Client: My target is a CheY-like chemotaxis protein from Roseomonas, or possibly one domain of it: MCDVLVVEDQAIVRMVLVDMLEDEGLAVREAATPEDALRFMEGPAGCSVLVTDIDLGVAGMDGFVVAARGRHHTPDLSVLFLSGRPSHFNGRSYSEKERTLIKPFRREELLTAVRALLSH

The starting minibinder is: EEEEARKKRRRRRFRRYILFLRKFARRKRRRRRNKKRDGKDDEKPDLDELFEALVQLYETPPDDDDDIAYVVLDFVSKIDEIFRVLVEDDDDQ

In silico complex, binder last:
Amino acid sequence: MCDVLVVEDQAIVRMVLVDMLEDEGLAVREAATPEDALRFMEGPAGCSVLVTDIDLGVAGMDGFVVAARGRHHTPDLSVLFLSGRPSHFNGRSYSEKERTLIKPFRREELLTAVRALLSH
Amino acid sequence: EEEEARKKRRRRRFRRYILFLRKFARRKRRRRRNKKRDGKDDEKPDLDELFEALVQLYETPPDDDDDIAYVVLDFVSKIDEIFRVLVEDDDDQ
Repeated sequence: MCDVLVVEDQAIVRMVLVDMLEDEGLAVREAATPEDALRFMEGPAGCSVLVTDIDLGVAGMDGFVVAARGRHHTPDLSVLFLSGRPSHFNGRSYSEKERTLIKPFRREELLTAVRALLSH
Repeated sequence: EEEEARKKRRRRRFRRYILFLRKFARRKRRRRRNKKRDGKDDEKPDLDELFEALVQLYETPPDDDDDIAYVVLDFVSKIDEIFRVLVEDDDDQ
């Protein structure tokens, strides 16, 4: 079982995210590209929470696309969207299964959001 | 004793992040130069101050009360903003 899938193309950001989540004892998987993330989510071991940056460095394949396609396979998927640009979140409404964070954020902000999304 | 060991592990982790930040910043700078290289660099954001700040962070790691994740993410955001502005100014058709 996987608790969190982290999707982030910048290796240093991905490393920090994984470290913070694993320090909490969570089972974490990581993907550097949207293609790898989608391949993982189509497999038998799904994660409860997707943590994804919006900008993944691939035209046409941003974090919103990854979340939407992941939900095709896992309709109850909870998502934490990360971005360095507040404008990525303008004009959108978010369900109780979705949260957003603007980089830079503090360790406790990440953990609070992820814990809320992991509520079992 | 155990507290001292934990502080050392946090410092090693932080220094590893700083080394990756330097690699990241260097890759961004190299990518920009490969796209275009002419004229003076005086009008660019102060990249030398950025690299100097990374050196100081490496030599003076934050204590246990500092939020290491925030510091690293803040530097990544600053690096991305500097290179985004420079690229967007050059990409007009």

Where do they meet?

Consultant: The structures and effects on binding are all a model's predictions, presumably reasonable guesses but not measurements. The target offers a hydrophobic helical patch of I12, V13, M15, V16 and M20, bordered by acidic D19 and D23. Nearby are loop residues Q10, R85 and K103 through R106, followed by helical R107. Binder helix 1 lies along target I12, M15 and D19, while helix 3 spans the patch and the P104 loop.

Client: What does D74A do in the binder's helix 3?

Consultant: Predicted affinity increases, making this the best design so far. Both side chains rest against target P104. Alanine may gain by keeping that contact without holding a charge against a nonpolar ring.

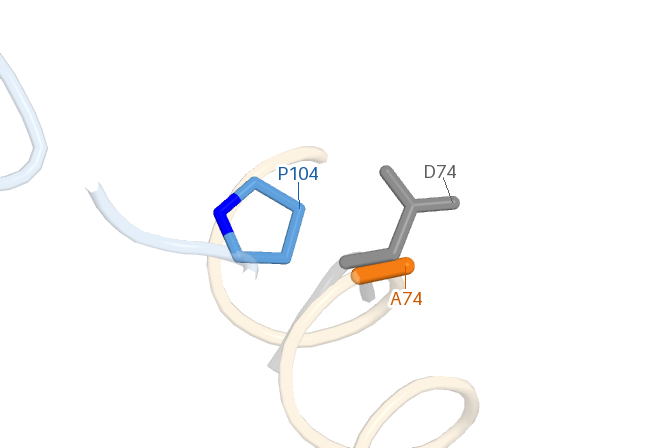
D74A beside target P104, with the old side chain gray, the new one orange and target residues blue. These views use one predicted model apiece and draw its polar contacts as dashes; the description keeps to bonds found in a majority of the models.

Client: And D67Q with V76T, both in helix 3?

Consultant: Predicted affinity decreases sharply. Binder D67 normally touches target R106 and hydrogen-bonds to the R107 backbone, while V76 covers target I12 and V13. The variant has no reliable binding mode. Either the lost charge or a hydroxyl on the hydrophobic patch could be responsible.

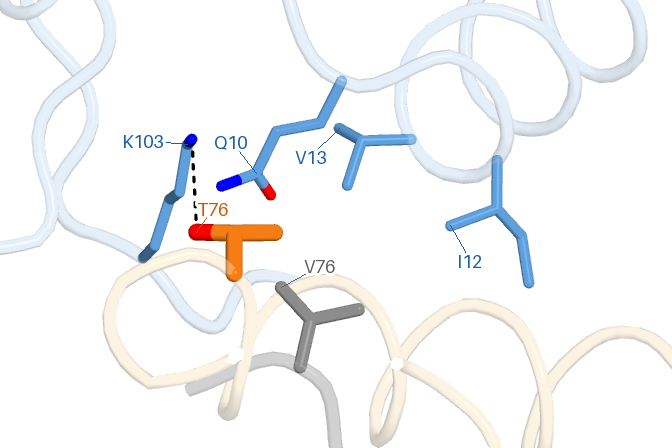
V76T near target Q10, I12, V13 and K103.

Client: What about K8R in helix 1 with Y70F in helix 3?

Consultant: There is a large decrease in predicted affinity, and the binder's placement becomes uncertain. Binder K8 has no lasting target contact, whereas Y70 lies against target P104, F105 and R106. That makes the missing hydroxyl the likelier cause, though the pair cannot prove it.

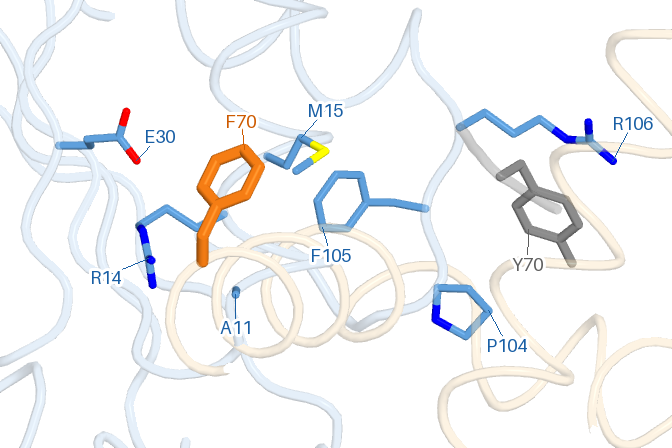
Y70F overlaid on the earlier design's pose, with target residues including P104, F105 and R106.

Client: How does Y70A fare alongside R84N, further down helix 3?

Consultant: Predicted affinity decreases. Alanine only grazes the three loop residues that tyrosine covers, and binder D67 loses its hold on target R106 and R107. N84 ends the proximity of like charges at target R85 but makes no stable contact. Lost ring packing is a plausible cause, although both substitutions may contribute.

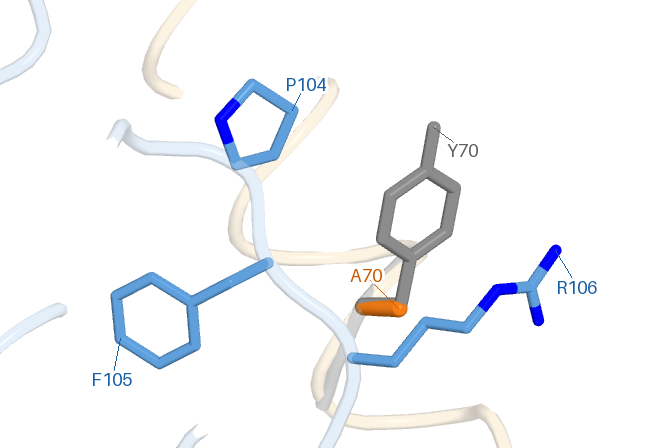
Y70A facing target P104, F105 and R106.

Client: Suppose Y58F in helix 2 is combined with A74E?

Consultant: The pair decreases predicted affinity. Neither residue at binder position 58 engages the target, and E74 still touches target P104. Binder D67 lets go of target R106 and R107, while D66 picks up R107. An acid beside the proline may again be unfavorable, but Y58F could also matter.

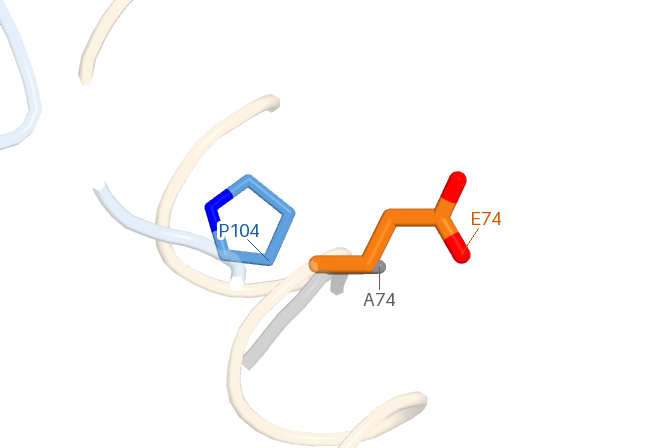
A74E next to target P104.

Client: What happens with L21W in helix 1?

Consultant: Predicted affinity decreases steeply. The leucine only brushes target I12, and with tryptophan the model finds no dependable arrangement. The bulky indole probably lacks room there.

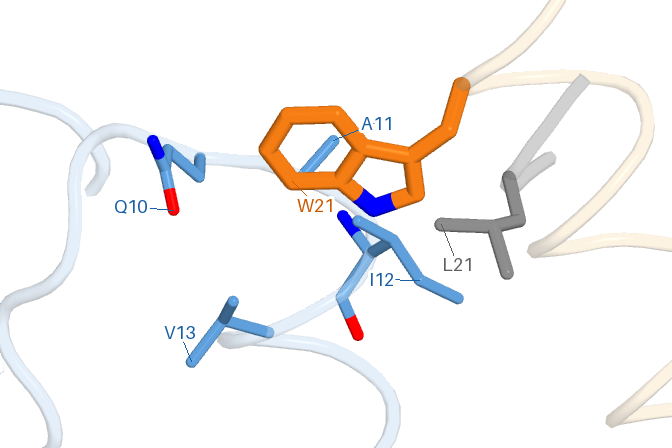
L21W overlaid on the earlier design's pose, near target Q10, A11, I12 and V13.

Client: And R84D by itself?

Consultant: Predicted affinity decreases. Binder R84 sits near the like charge of target R85, and aspartate turns that encounter into a salt bridge. The contacts therefore don't explain the result; an added charge pair is no guarantee of improvement.

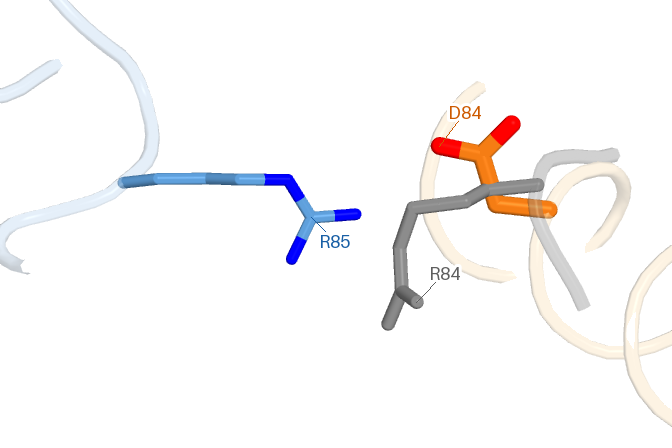
R84D beside target R85.

Client: How about Y17M in helix 1 with L73N in helix 3?

Consultant: Together they greatly decrease predicted affinity, leaving no trustworthy pose. Binder Y17 covers target I12, M15 and V16 and hydrogen-bonds to D19, while L73 nestles among target V13, V16, P104 and F105. Methionine lacks the hydroxyl and asparagine puts an amide into a greasy site, so either could do the damage.

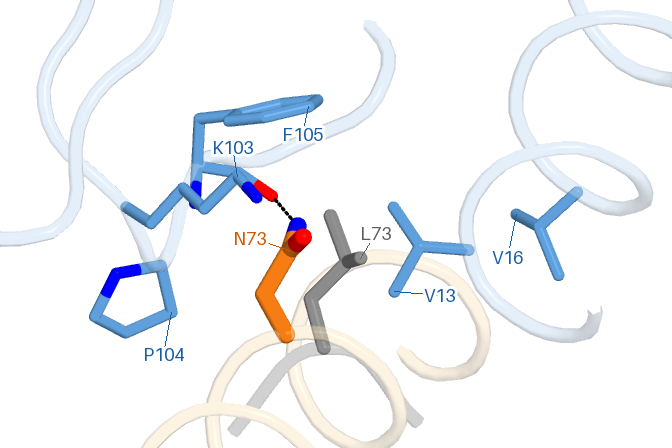
L73N among target V13, V16, K103, P104 and F105.

Client: What does P61N do, in the loop before helix 3?

Consultant: It increases predicted affinity and joins D74A in the best design so far. Neither side chain contacts the target steadily, but the interface shifts. Binder D66 forms a salt bridge with target R106 and takes over the R107 backbone hydrogen bond from D67. Binder F20 gains target A11, while A69 loosens against M20. Removing the rigid proline may let the start of helix 3 settle differently.

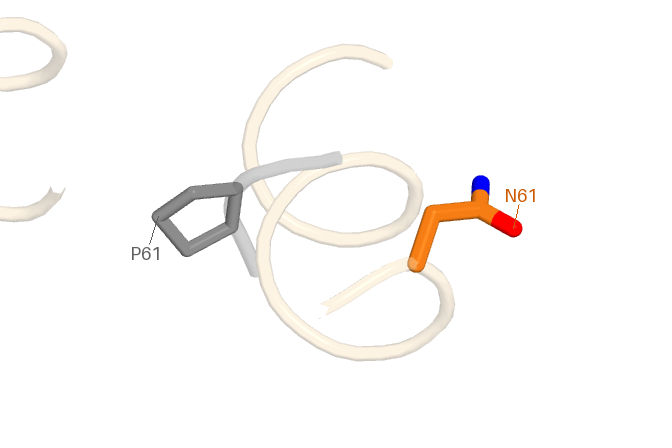
P61N, with the old binder overlaid on the new pose and no target residue near enough to draw.

Client: And A69G in helix 3?

Consultant: Predicted affinity decreases substantially. Alanine and glycine both just skim target V16 and M20. Binder D67 loses a salt bridge to target R106, though L21 and V72 gain packing on I12 and V16, respectively. These mixed changes hardly explain so large a drop; glycine may destabilize this helix.

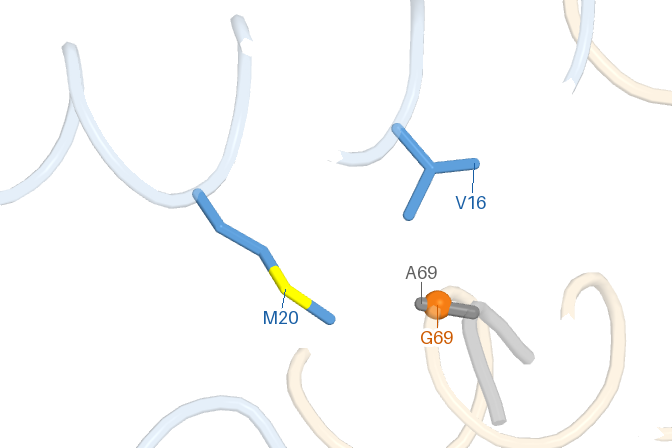
A69G near target V16 and M20.

Client: What about L73A alone?

Consultant: A large decrease in predicted affinity follows, with no well-defined complex. Alanine is presumably too short to bridge target V13 and V16 to P104 and F105 as leucine does. This single substitution shows how much the modelled interface depends on L73.

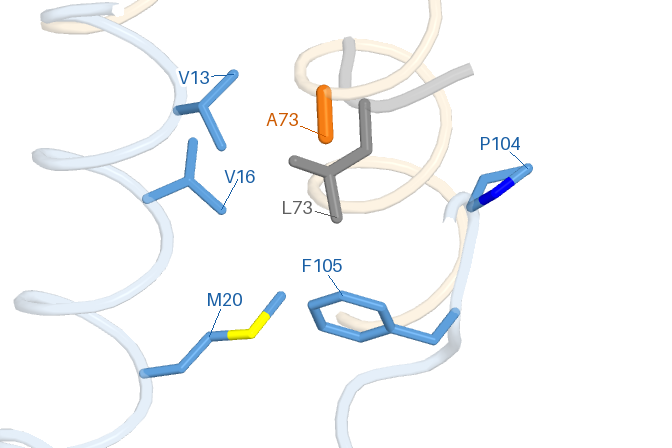
L73A facing target V13, V16, M20, P104 and F105.

Client: How do D66Q and E81Q do together in helix 3?

Consultant: Predicted affinity decreases dramatically. Q66 still touches target R107 but loses aspartate's backbone hydrogen bond there and its salt bridge to R106. Extra packing by binder L21 and V72 does not compensate. Position 81 has no regular target contact either way, so suspicion falls on D66Q, though it isn't isolated.

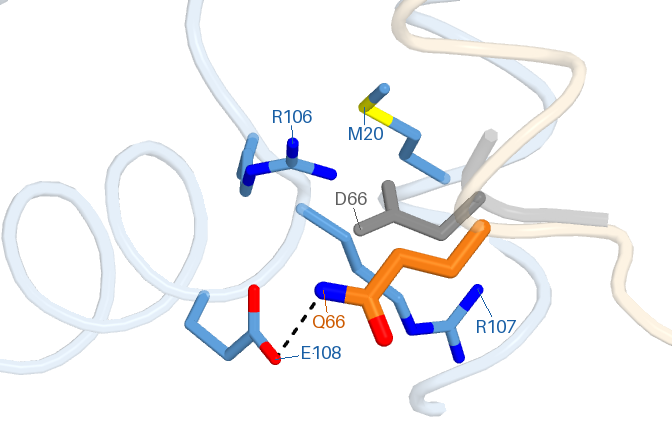
D66Q near target M20, R106, R107 and E108.

Client: And D80Y, also in helix 3?

Consultant: Predicted affinity decreases by a wide margin, and the binder cannot be placed with confidence. D80 hydrogen-bonds to target Q10, and tyrosine may be too large to fill that role.

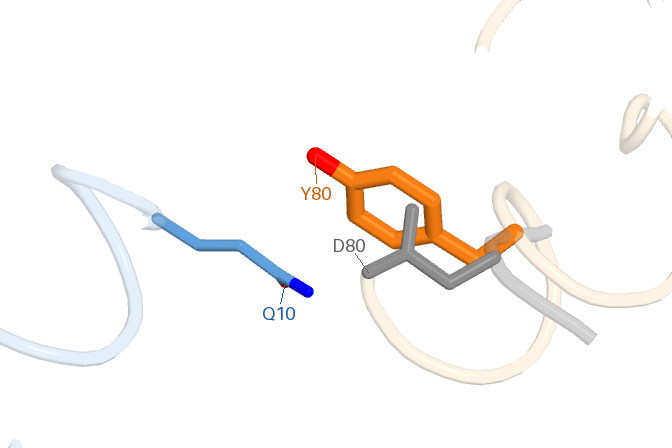
D80Y beside target Q10.

Client: What about F20G in helix 1 with D80N?

Consultant: Predicted affinity increases, and both carry forward into the best design so far. N80 keeps the hydrogen bond to target Q10. Glycine gives up phenylalanine's packing on target A11, I12 and M15, barely reaching I12, but binder L21 and F24 now press against I12, and V72 against V16. Removing the ring may allow a closer fit, although neither substitution can be credited alone.

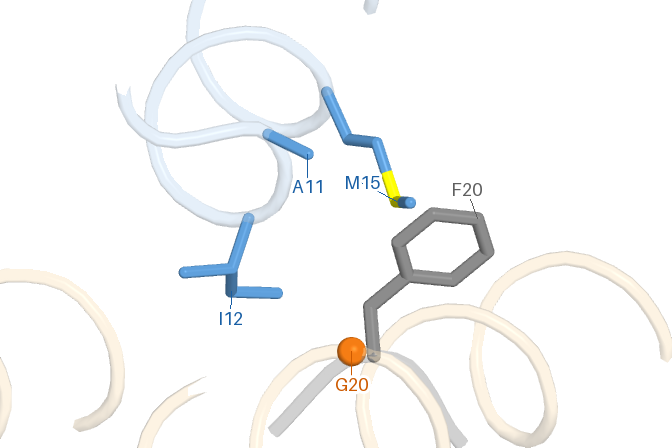
F20G near target A11, I12 and M15.

Client: What does R37G do in the loop after helix 1?

Consultant: Predicted affinity is essentially unchanged, so the best design so far stays. Neither arginine nor glycine has a persistent target contact here.

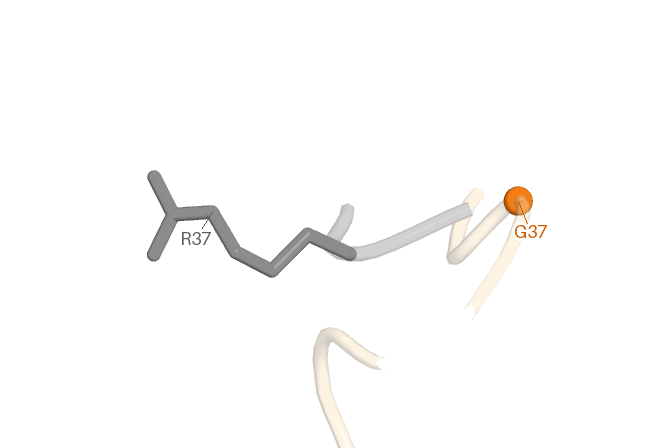
R37G, with the old binder overlaid on the new pose and no target residue within drawing range.

Client: And S77T in helix 3?

Consultant: Predicted affinity holds about level, and serine stays. It lightly touches target K103 and P104; threonine also grazes G84, while binder L73 loses its packing on V13. The extra methyl seems tolerated without benefit.

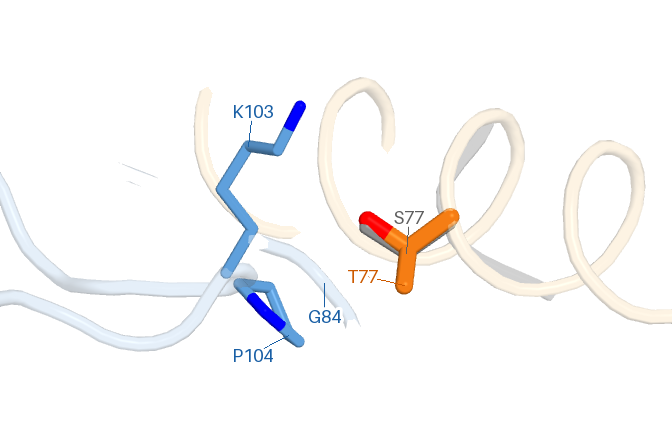
S77T near target G84, K103 and P104.

Client: What about G39Q, in the same loop as R37?

Consultant: Predicted affinity hardly moves, so it is not kept. Glutamine, like glycine, forms no sustained contact with the target.

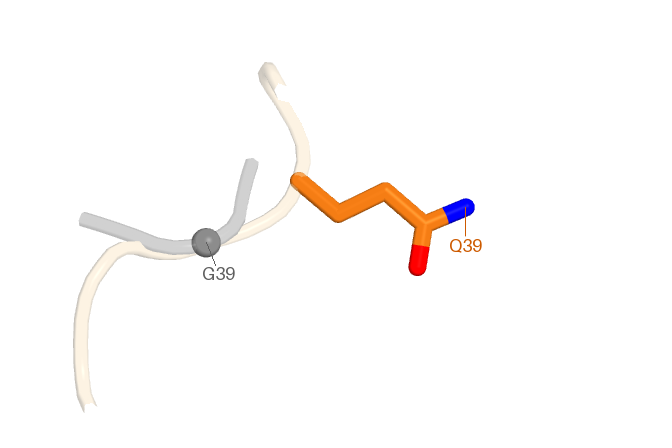
G39Q, with the old binder overlaid on the new pose and no target residue close enough to show.

Client: Which design is best overall?

Consultant: The one carrying F20G, P61N, D74A and D80N, with a confidently modelled interface and far higher predicted affinity than the start: EEEEARKKRRRRRFRRYILGLRKFARRKRRRRRNKKRDGKDDEKPDLDELFEALVQLYETNPDDDDDIAYVVLAFVSKINEIFRVLVEDDDDQ

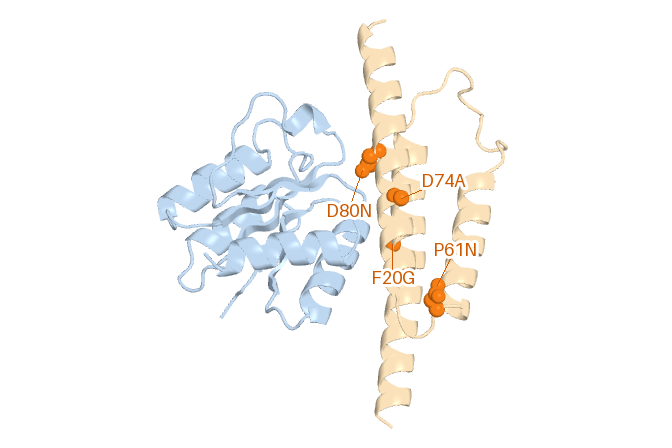
The whole final complex, with the target pale blue, the binder pale orange and side chains that differ from the start as orange spheres.

Client: So what does this target want from a binder?

Consultant: The predictions favor a hydrophobic center with polar edges. Binder L73 joins the target's helical patch to P104 and F105, flanked by V72 and V76, with Y70 along the loop and a small, uncharged A74 against P104. From helix 1, Y17, L21 and F24 cover target I12. At the edges, binder R13 pairs with target D19 and D23, acidic D64, D66 and D67 meet target R106 and R107, and a compact polar residue at 80 hydrogen-bonds to target Q10. Asparagine is preferred to proline at 61.

The predictions argue against shrinking L73, glycine at 69, bulky aromatics at 21 or 80, and aspartate at 74 or 84. Less certainly, because the evidence comes from paired substitutions, they discourage replacing Y17, Y70 or V76, or neutralizing D66 or D67.